Designing a minibinder for Drosophila acylphosphatase

The binder covers a mostly helical surface of Drosophila acylphosphatase, where leucines and aromatic side chains lie among charged residues. It is 85 residues long and meets this surface mainly through its third and fourth helices. All structures and binding outcomes here are computed, and none has been measured.

Target sequence: MGTKDAATQTFRRKRAPPPLKAPESPNRSVQINSGSFFPLPEDKTIYNCSFEIFGIVQGVSFRMYTLRKATKLGVFGWCKNTLDDTVKGEIEGYARPFDAMRLWLQYSGSPTSRIDKCIFGETKKLTKFTYQDFTIRMD

Starting binder: QKSKSPYFLVSPFFQYYFKKENLEELRKLKKALKNGEISKEEFKEKFEKLAKEMVKKAEDDEEVFLELGGIMKYFKESIDDDELQ

Predicted structure:
Amino acid sequence: MGTKDAATQTFRRKRAPPPLKAPESPNRSVQINSGSFFPLPEDKTIYNCSFEIFGIVQGVSFRMYTLRKATKLGVFGWCKNTLDDTVKGEIEGYARPFDAMRLWLQYSGSPTSRIDKCIFGETKKLTKFTYQDFTIRMD
Amino acid sequence: QKSKSPYFLVSPFFQYYFKKENLEELRKLKKALKNGEISKEEFKEKFEKLAKEMVKKAEDDEEVFLELGGIMKYFKESIDDDELQ
């Protein structure tokens, strides 16, 4: 986290500056419904889609960073290099992790990659996970 | 107005991170598309440019990144697959 606000710049010891005062992680009572105390139902649906990423995405550790990001977000699935110089795979997770993982695949990727296009397949709704981890597949 | 804005869907932590200007730009793009001031393709191009900038700012903070995913989905849904081709 190198890009923080200009926090109050007082004397600092040898530790990273704390972030400005921010509440806890987002929760339903804060983010979901302005102007109403009625809580929205939690979305426990599991979402699944395939993906294929075009650009400079092989030889740039893309699959390793995909595995790391998916693991951090709690997203399951797999990815692999293809013979067409793309990376393809499948992701599976609850709504928020699923949406975040798609965002990462579209616009972030590994540090040295360049994502020219990301194509997602149809999003499926599942009642239980079909994957239990995120893996890198070989052909 | 307030109930439709993703501003209410984000924590103060997110607002601290992205400042009001980024969300205002997204709102302006969505409004311009709705009013017919820009095409769907022009919206997509501008939205994706802004999304890349915001993603880069947030990628080191997982909780902010989770919020960003929902926000980007919210704005992208106004131009869902049927309208984007």
């Amino acid at each position: 986290m190198g890009t923080k606000d200009a926090a109050t710049q007082t004397f600092r010891r040898k530790r990273a500056p704390p972030p400005l005062k921010a509440p806890e992680s987002p929760n339903r009572s804060v983010q979901i419904n302005s102007g109403s105390f009625f809580p929205l139902p939690e979305d426990k649906t599991i979402y699944n889609c395939s993906f294929e990423i075009f650009g400079i995405v092989q030889g740039v550790s893309f699959r390793m960073y995909t595995l790391r990001k998916a693991t951090k977000l709690g997203v399951f699935g797999w990815c692999k290099n293809t013979l067409d110089d793309t990376v393809k795979g499948e992701i599976e997770g609850y709504a928020r992790p699923f949406d975040a993982m798609r965002l990462w695949l579209q616009y972030s990727g590994s540090p040295t990659s360049r994502i020219d296009k990301c194509i997602f397949g149809e999003t499926k709704k599942l009642t239980k996970f079909t994957y239990q981890d995120f893996t890198i597949r070989m052909d | 107005q307030k109930s439709k804005s993703p501003y209410f869907l984000v924590s103060p932590f997110f607002q601290y991170y992205f400042k009001k200007e980024n969300l205002e730009e997204l709102r302006k793009l969505k409004k311009a598309l709705k009013n017919g001031e820009i095409s769907k393709e022009e919206f997509k191009e501008k939205f994706e440019k802004l999304a890349k900038e915001m993603v880069k700012k947030a990628e080191d903070d997982e909780e902010v990144f989770l919020e960003l995913g929902g926000i980007m989905k919210y704005f992208k849904e106004s131009i869902d697959d049927d309208e984007l081709q």

Each variant makes one change to the parent sequence, meaning the best binder so far.

Could you say whether lysine 73 to leucine is a favourable change for binding the target?

Prediction: No, unfavourable. Lys73, in the binder's fourth helix, forms a salt bridge with target Asp99. Leucine still rests against that aspartate in a shifted pose but cannot pair with its charge, which probably explains the loss.

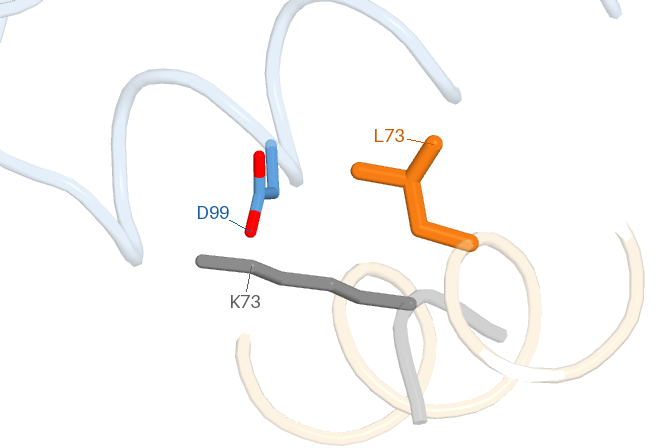
Lysine 73 to leucine beside target Asp99, with the old side chain gray, the new one orange and the target blue. Dashes in these pictures mark polar contacts in a single prediction; the text counts only contacts that most of the models share.

Would the binder bind better or worse after changing alanine 51 to tryptophan?

Prediction: Much worse. Ala51, in the binder's third helix, sits against target Tyr107. With tryptophan, no reliable binding arrangement emerges, suggesting that this spot has no room for a large ring.

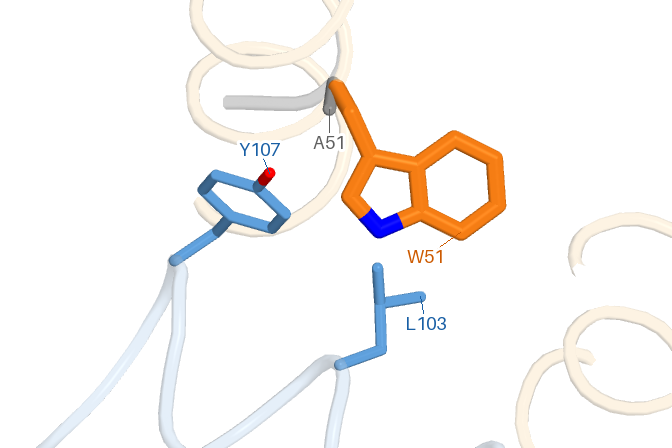
Alanine 51 to tryptophan, overlaid on the parent's pose, with target Leu103 and Tyr107.

Is leucine 68 to methionine a neutral change as far as binding goes?

Prediction: No, it's detrimental. Both side chains reach target Leu103 from the fourth helix. The binder shifts and its Glu67 gains a salt bridge with target Arg96, but branched leucine may fit here better than flexible methionine.

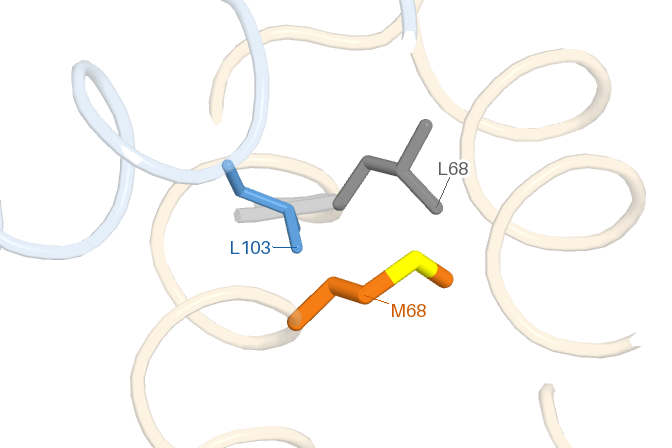
Leucine 68 to methionine, with target Leu103.

Does changing aspartate 61 to alanine favour binding?

Prediction: No, it is strongly unfavourable. Asp61 lies in a binder loop and has no lasting contact with the target, yet the variant cannot be placed with confidence. Contacts do not explain this; the aspartate may stabilise the start of the fourth helix.

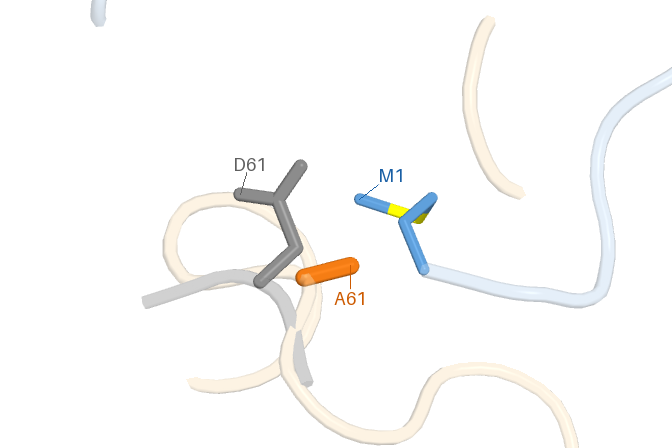
Aspartate 61 to alanine, overlaid on the parent's pose, with target Met1.

Would binding be better or worse after changing phenylalanine 8 to threonine?

Prediction: Neither, it should be similar. This binder loop position holds no consistent target contact with either residue. The pose shifts and binder Glu67 meets target Phe38, without evident benefit.

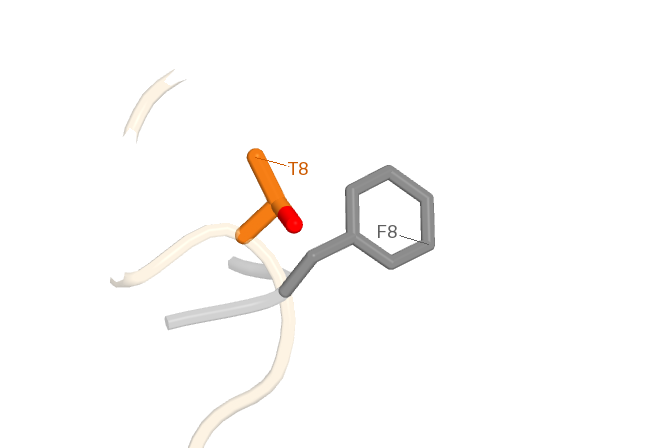
Phenylalanine 8 to threonine, with the parent overlaid on the new pose.

Is phenylalanine 8 to isoleucine neutral for binding?

Prediction: Yes, neutral. Isoleucine grazes target Phe37 and Phe38, and binder Glu67 again meets target Phe38 as the pose shifts. These added contacts seem to count for little, and the starting binder remains the parent sequence.

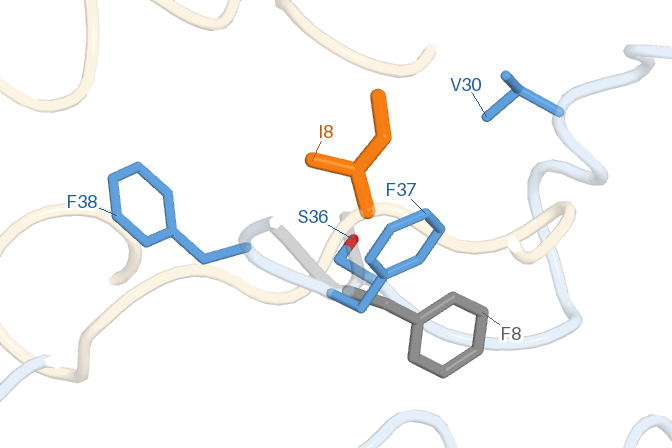
Phenylalanine 8 to isoleucine in the new pose, with target Val30, Ser36, Phe37 and Phe38.

Is tyrosine 16 to lysine a favourable change for binding the target?

Prediction: Yes, favourable. Tyr16, in the binder's first helix, only brushes target Pro19, and lysine keeps no regular target contact. The pose shifts, but the contacts offer no clear reason for the gain. Lys16 joins the parent sequence.

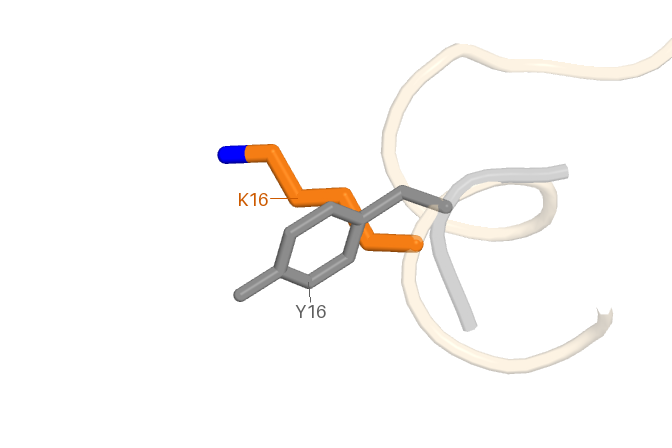
Tyrosine 16 to lysine, with the parent overlaid on the new pose.

With Lys16 in place, would the binder bind better or worse after changing lysine 73 to leucine?

Prediction: Worse, apparently. The salt bridge to target Asp99 disappears, leucine hardly reaches that residue, and the binder adopts a different pose. This again points to the value of the charge pair.

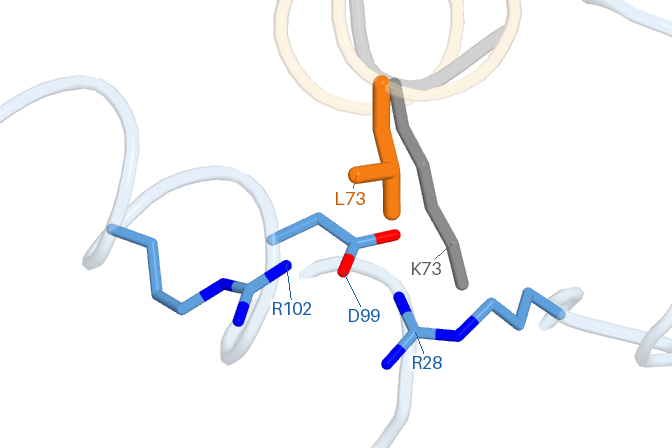
Lysine 73 to leucine in the new pose, with target Arg28, Asp99 and Arg102.

Is leucine 68 to glutamate a neutral change?

Prediction: No, it's highly detrimental. Binder Leu68 lies against target Leu103, whereas the glutamate variant finds no convincing pose. Pressing a charge against this nonpolar side chain is likely to be costly.

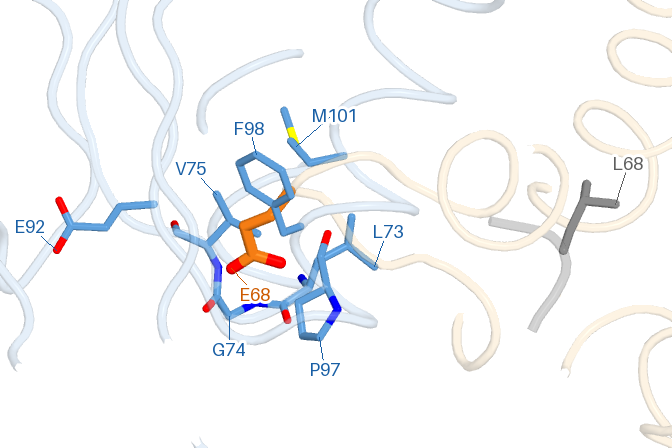
Leucine 68 to glutamate, overlaid on the parent's pose, with target residues including Leu73, Glu92, Pro97 and Phe98.

Could you say whether changing lysine 76 to glutamine favours binding?

Prediction: Yes, it does. Lys76, in the binder's fourth helix, hydrogen bonds to target Gln106. In a shifted pose, glutamine bonds to target Tyr107 instead, so its neutral amide may better suit this edge of the site. The parent sequence now carries Lys16 and Gln76.

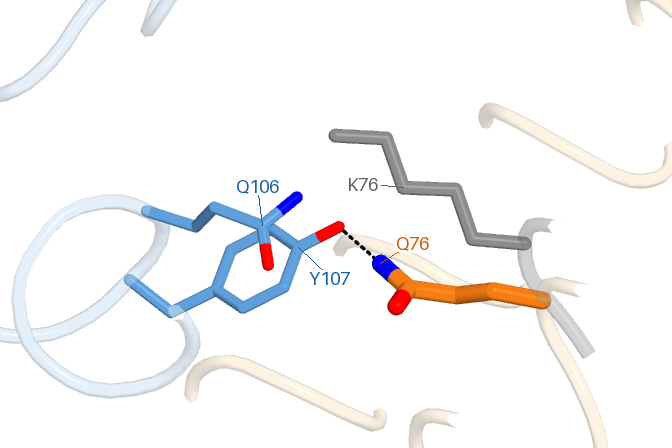
Lysine 76 to glutamine, with target Gln106 and Tyr107.

Would the binder fare better or worse after changing leucine 68 to serine?

Prediction: Much worse. Small, polar serine scarcely reaches target Leu103. As the binder shifts, its Val55 loses packing against target Ser108, as does its Lys73 against target Asp99. A new salt bridge from binder Glu67 to target Arg96 apparently cannot make up for the looser fit.

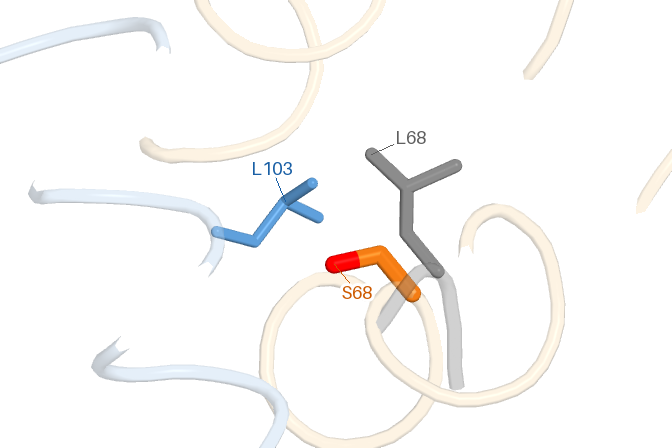
Leucine 68 to serine, with target Leu103.

Is glycine 69 to arginine neutral as far as binding goes?

Prediction: No, it's very detrimental. Gly69, in the binder's fourth helix, lightly touches target Asp99, Ala100 and Leu103. Arginine leaves no dependable pose, probably because the helices approach too closely for a long side chain.

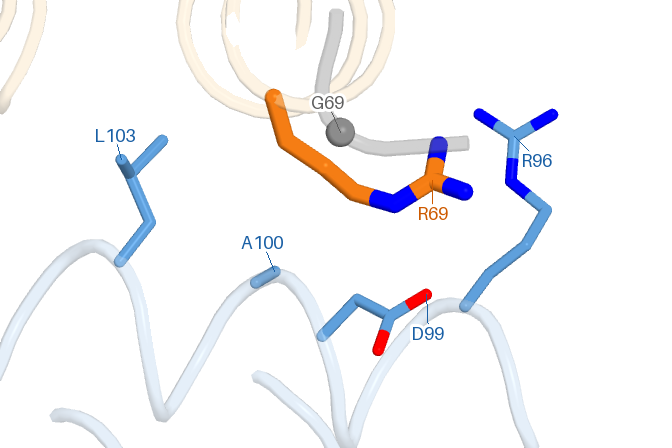
Glycine 69 to arginine, with target Arg96, Asp99, Ala100 and Leu103.

Is valine 55 to tyrosine a favourable change?

Prediction: No, strongly unfavourable. Val55, in the binder's third helix, nestles among target Leu103, Tyr107 and Ser108. With tyrosine the binder's placement becomes uncertain, and the ring likely overfills a space that suits compact valine.

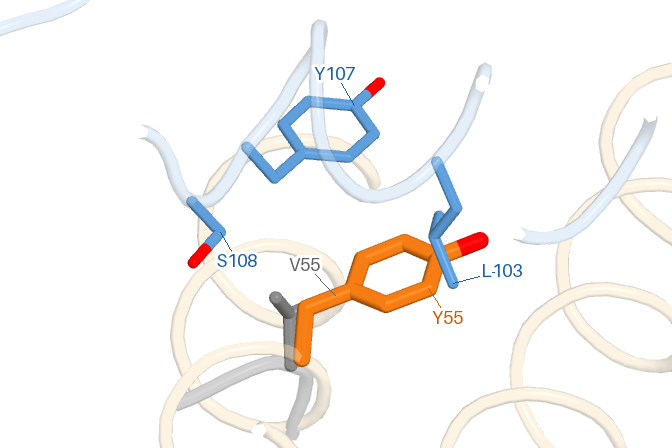
Valine 55 to tyrosine, overlaid on the parent's pose, with target Leu103, Tyr107 and Ser108.

With Lys16 and Gln76 in place, would the binder bind better or worse after changing lysine 73 to leucine?

Prediction: Much worse. Leucine stays against target Asp99 but gives up the salt bridge. The shifted pose brings binder Phe47 onto target Tyr107, which seems a poor substitute for that charge pair.

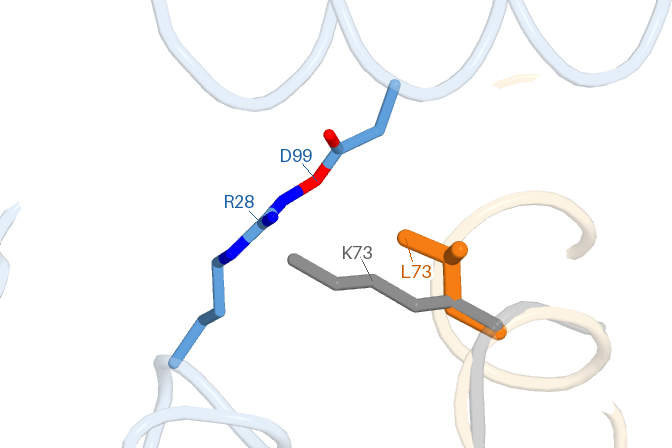
Lysine 73 to leucine in the new pose, with target Arg28 and Asp99.

Is phenylalanine 47 to methionine a neutral change for binding?

Prediction: No, it's detrimental. Phe47, in the binder's third helix, skims target Tyr107, and methionine loses that touch as the pose shifts. So faint a contact hardly explains the result; the ring may also support the binder's own fold.

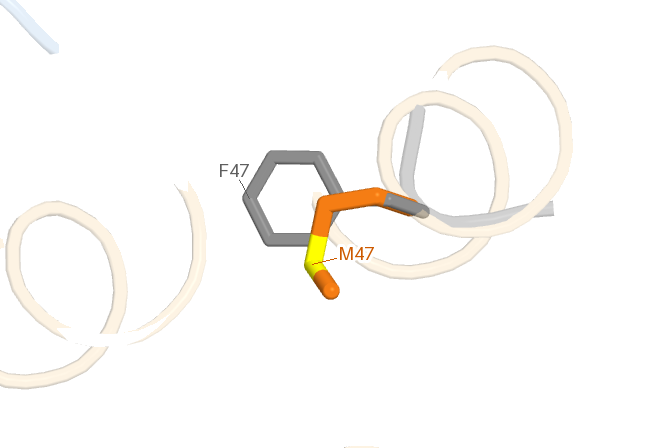
Phenylalanine 47 to methionine, with the parent overlaid on the new pose.

Does changing phenylalanine 47 to proline favour binding?

Prediction: No, it is highly unfavourable. The light contact with target Tyr107 gives way to a complex with no trustworthy arrangement. Proline lacks the backbone hydrogen that helical bonding needs and may distort the binder's third helix.

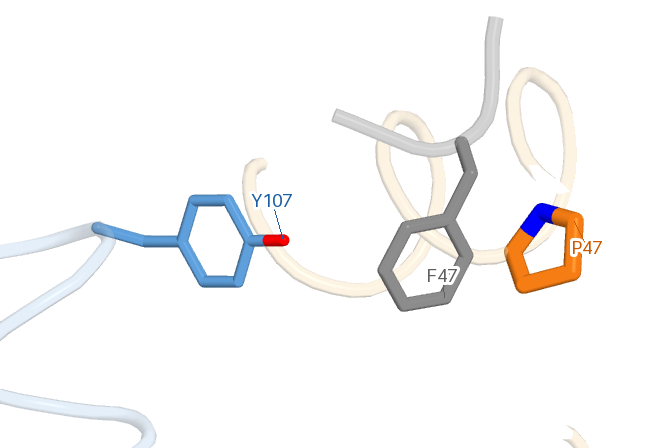
Phenylalanine 47 to proline, with target Tyr107.

Would binding be better or worse after changing phenylalanine 65 to leucine?

Prediction: Better. Phe65, in the binder's fourth helix, contacts target Lys69, Ala100, Leu103 and Trp104, of which leucine keeps only Lys69. The pose shifts, and binder Val55, Leu68 and Lys73 lose their packing against target Ser108, Leu103 and Asp99, respectively. However, binder Glu62 gains a salt bridge with target Lys69 and settles against target Leu73. The smaller side chain may permit a seating that is worth more than the lost contacts. Leu65 joins the parent sequence.

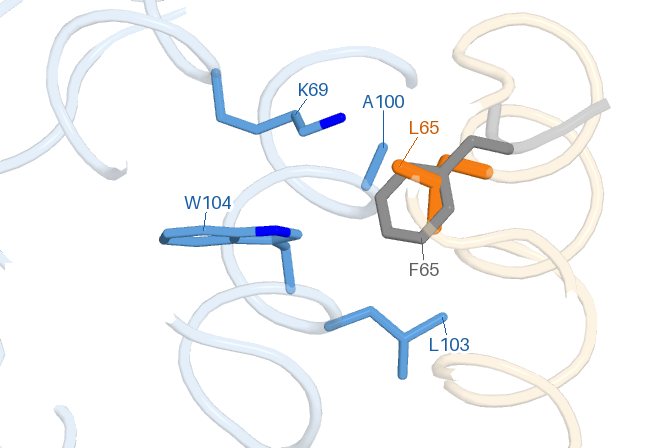
Phenylalanine 65 to leucine, with target Lys69, Ala100, Leu103 and Trp104.

Is lysine 56 to methionine neutral for binding?

Prediction: No, it's detrimental. Both residues lean on target Ser108 from the third helix, although the pose shifts. The contacts leave the loss unexplained, but lysine may be more at home in these polar surroundings.

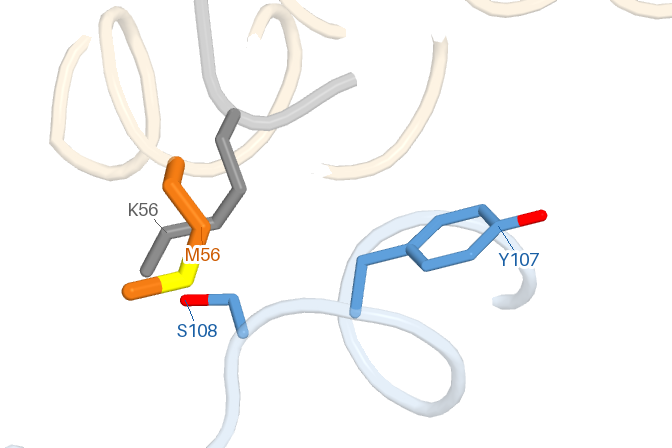
Lysine 56 to methionine, with target Tyr107 and Ser108.

Could you say whether phenylalanine 13 to tyrosine is a favourable change?

Prediction: Neutral, neither favourable nor harmful. This position in the binder's first helix makes no persistent target contact with or without the added hydroxyl. The parent sequence keeps Phe13.

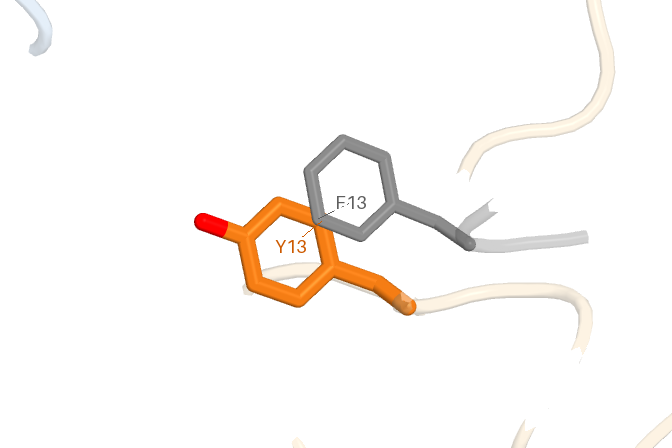
Phenylalanine 13 to tyrosine, with no target residue near enough to show.

The best design combines tyrosine 16 to lysine, lysine 76 to glutamine and phenylalanine 65 to leucine. It is predicted to bind far better than the starting binder, and its interface is modelled with confidence.

Final binder: QKSKSPYFLVSPFFQKYFKKENLEELRKLKKALKNGEISKEEFKEKFEKLAKEMVKKAEDDEEVLLELGGIMKYFQESIDDDELQ

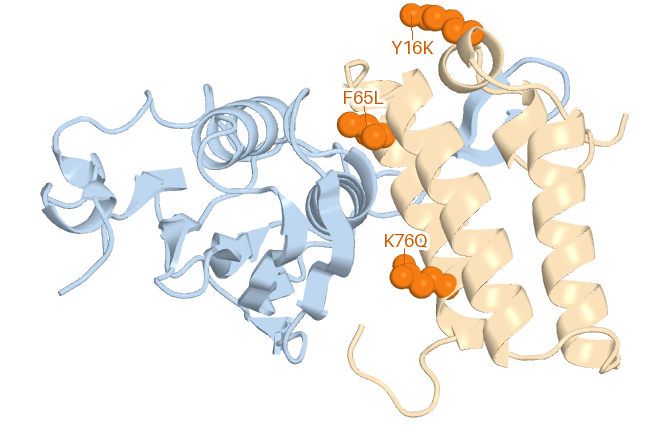
The final complex, with the target pale blue, the binder pale orange and the changed side chains as orange spheres.

What does this target want from a binder?

The predictions favour compact nonpolar side chains around target Leu103 and Tyr107. Binder Ala51 and Val55 supply these, Met72 also covers the target leucine, and binder Glu48 and Lys52 lie against the tyrosine. Nearby, binder Leu66 meets target Leu73, Arg96 and Pro97. Around this core, the preferred design pairs opposite charges: binder Lys73 with target Asp99, and binder Glu62 with target Lys69. Binder Glu59 adds hydrogen bonds to target Lys69 and Ser108, and binder Lys56 rests on that serine.

Elsewhere on the binder, the predictions prefer leucine at 65 and 68, phenylalanine at 47, lysine at 16 and glutamine at 76, although of these only Leu65 is a steady contact in the final interface. They argue against bulky residues at 51, 55 and 69, polar ones at 68, proline at 47, and giving up Asp61 or the positive charge at 73.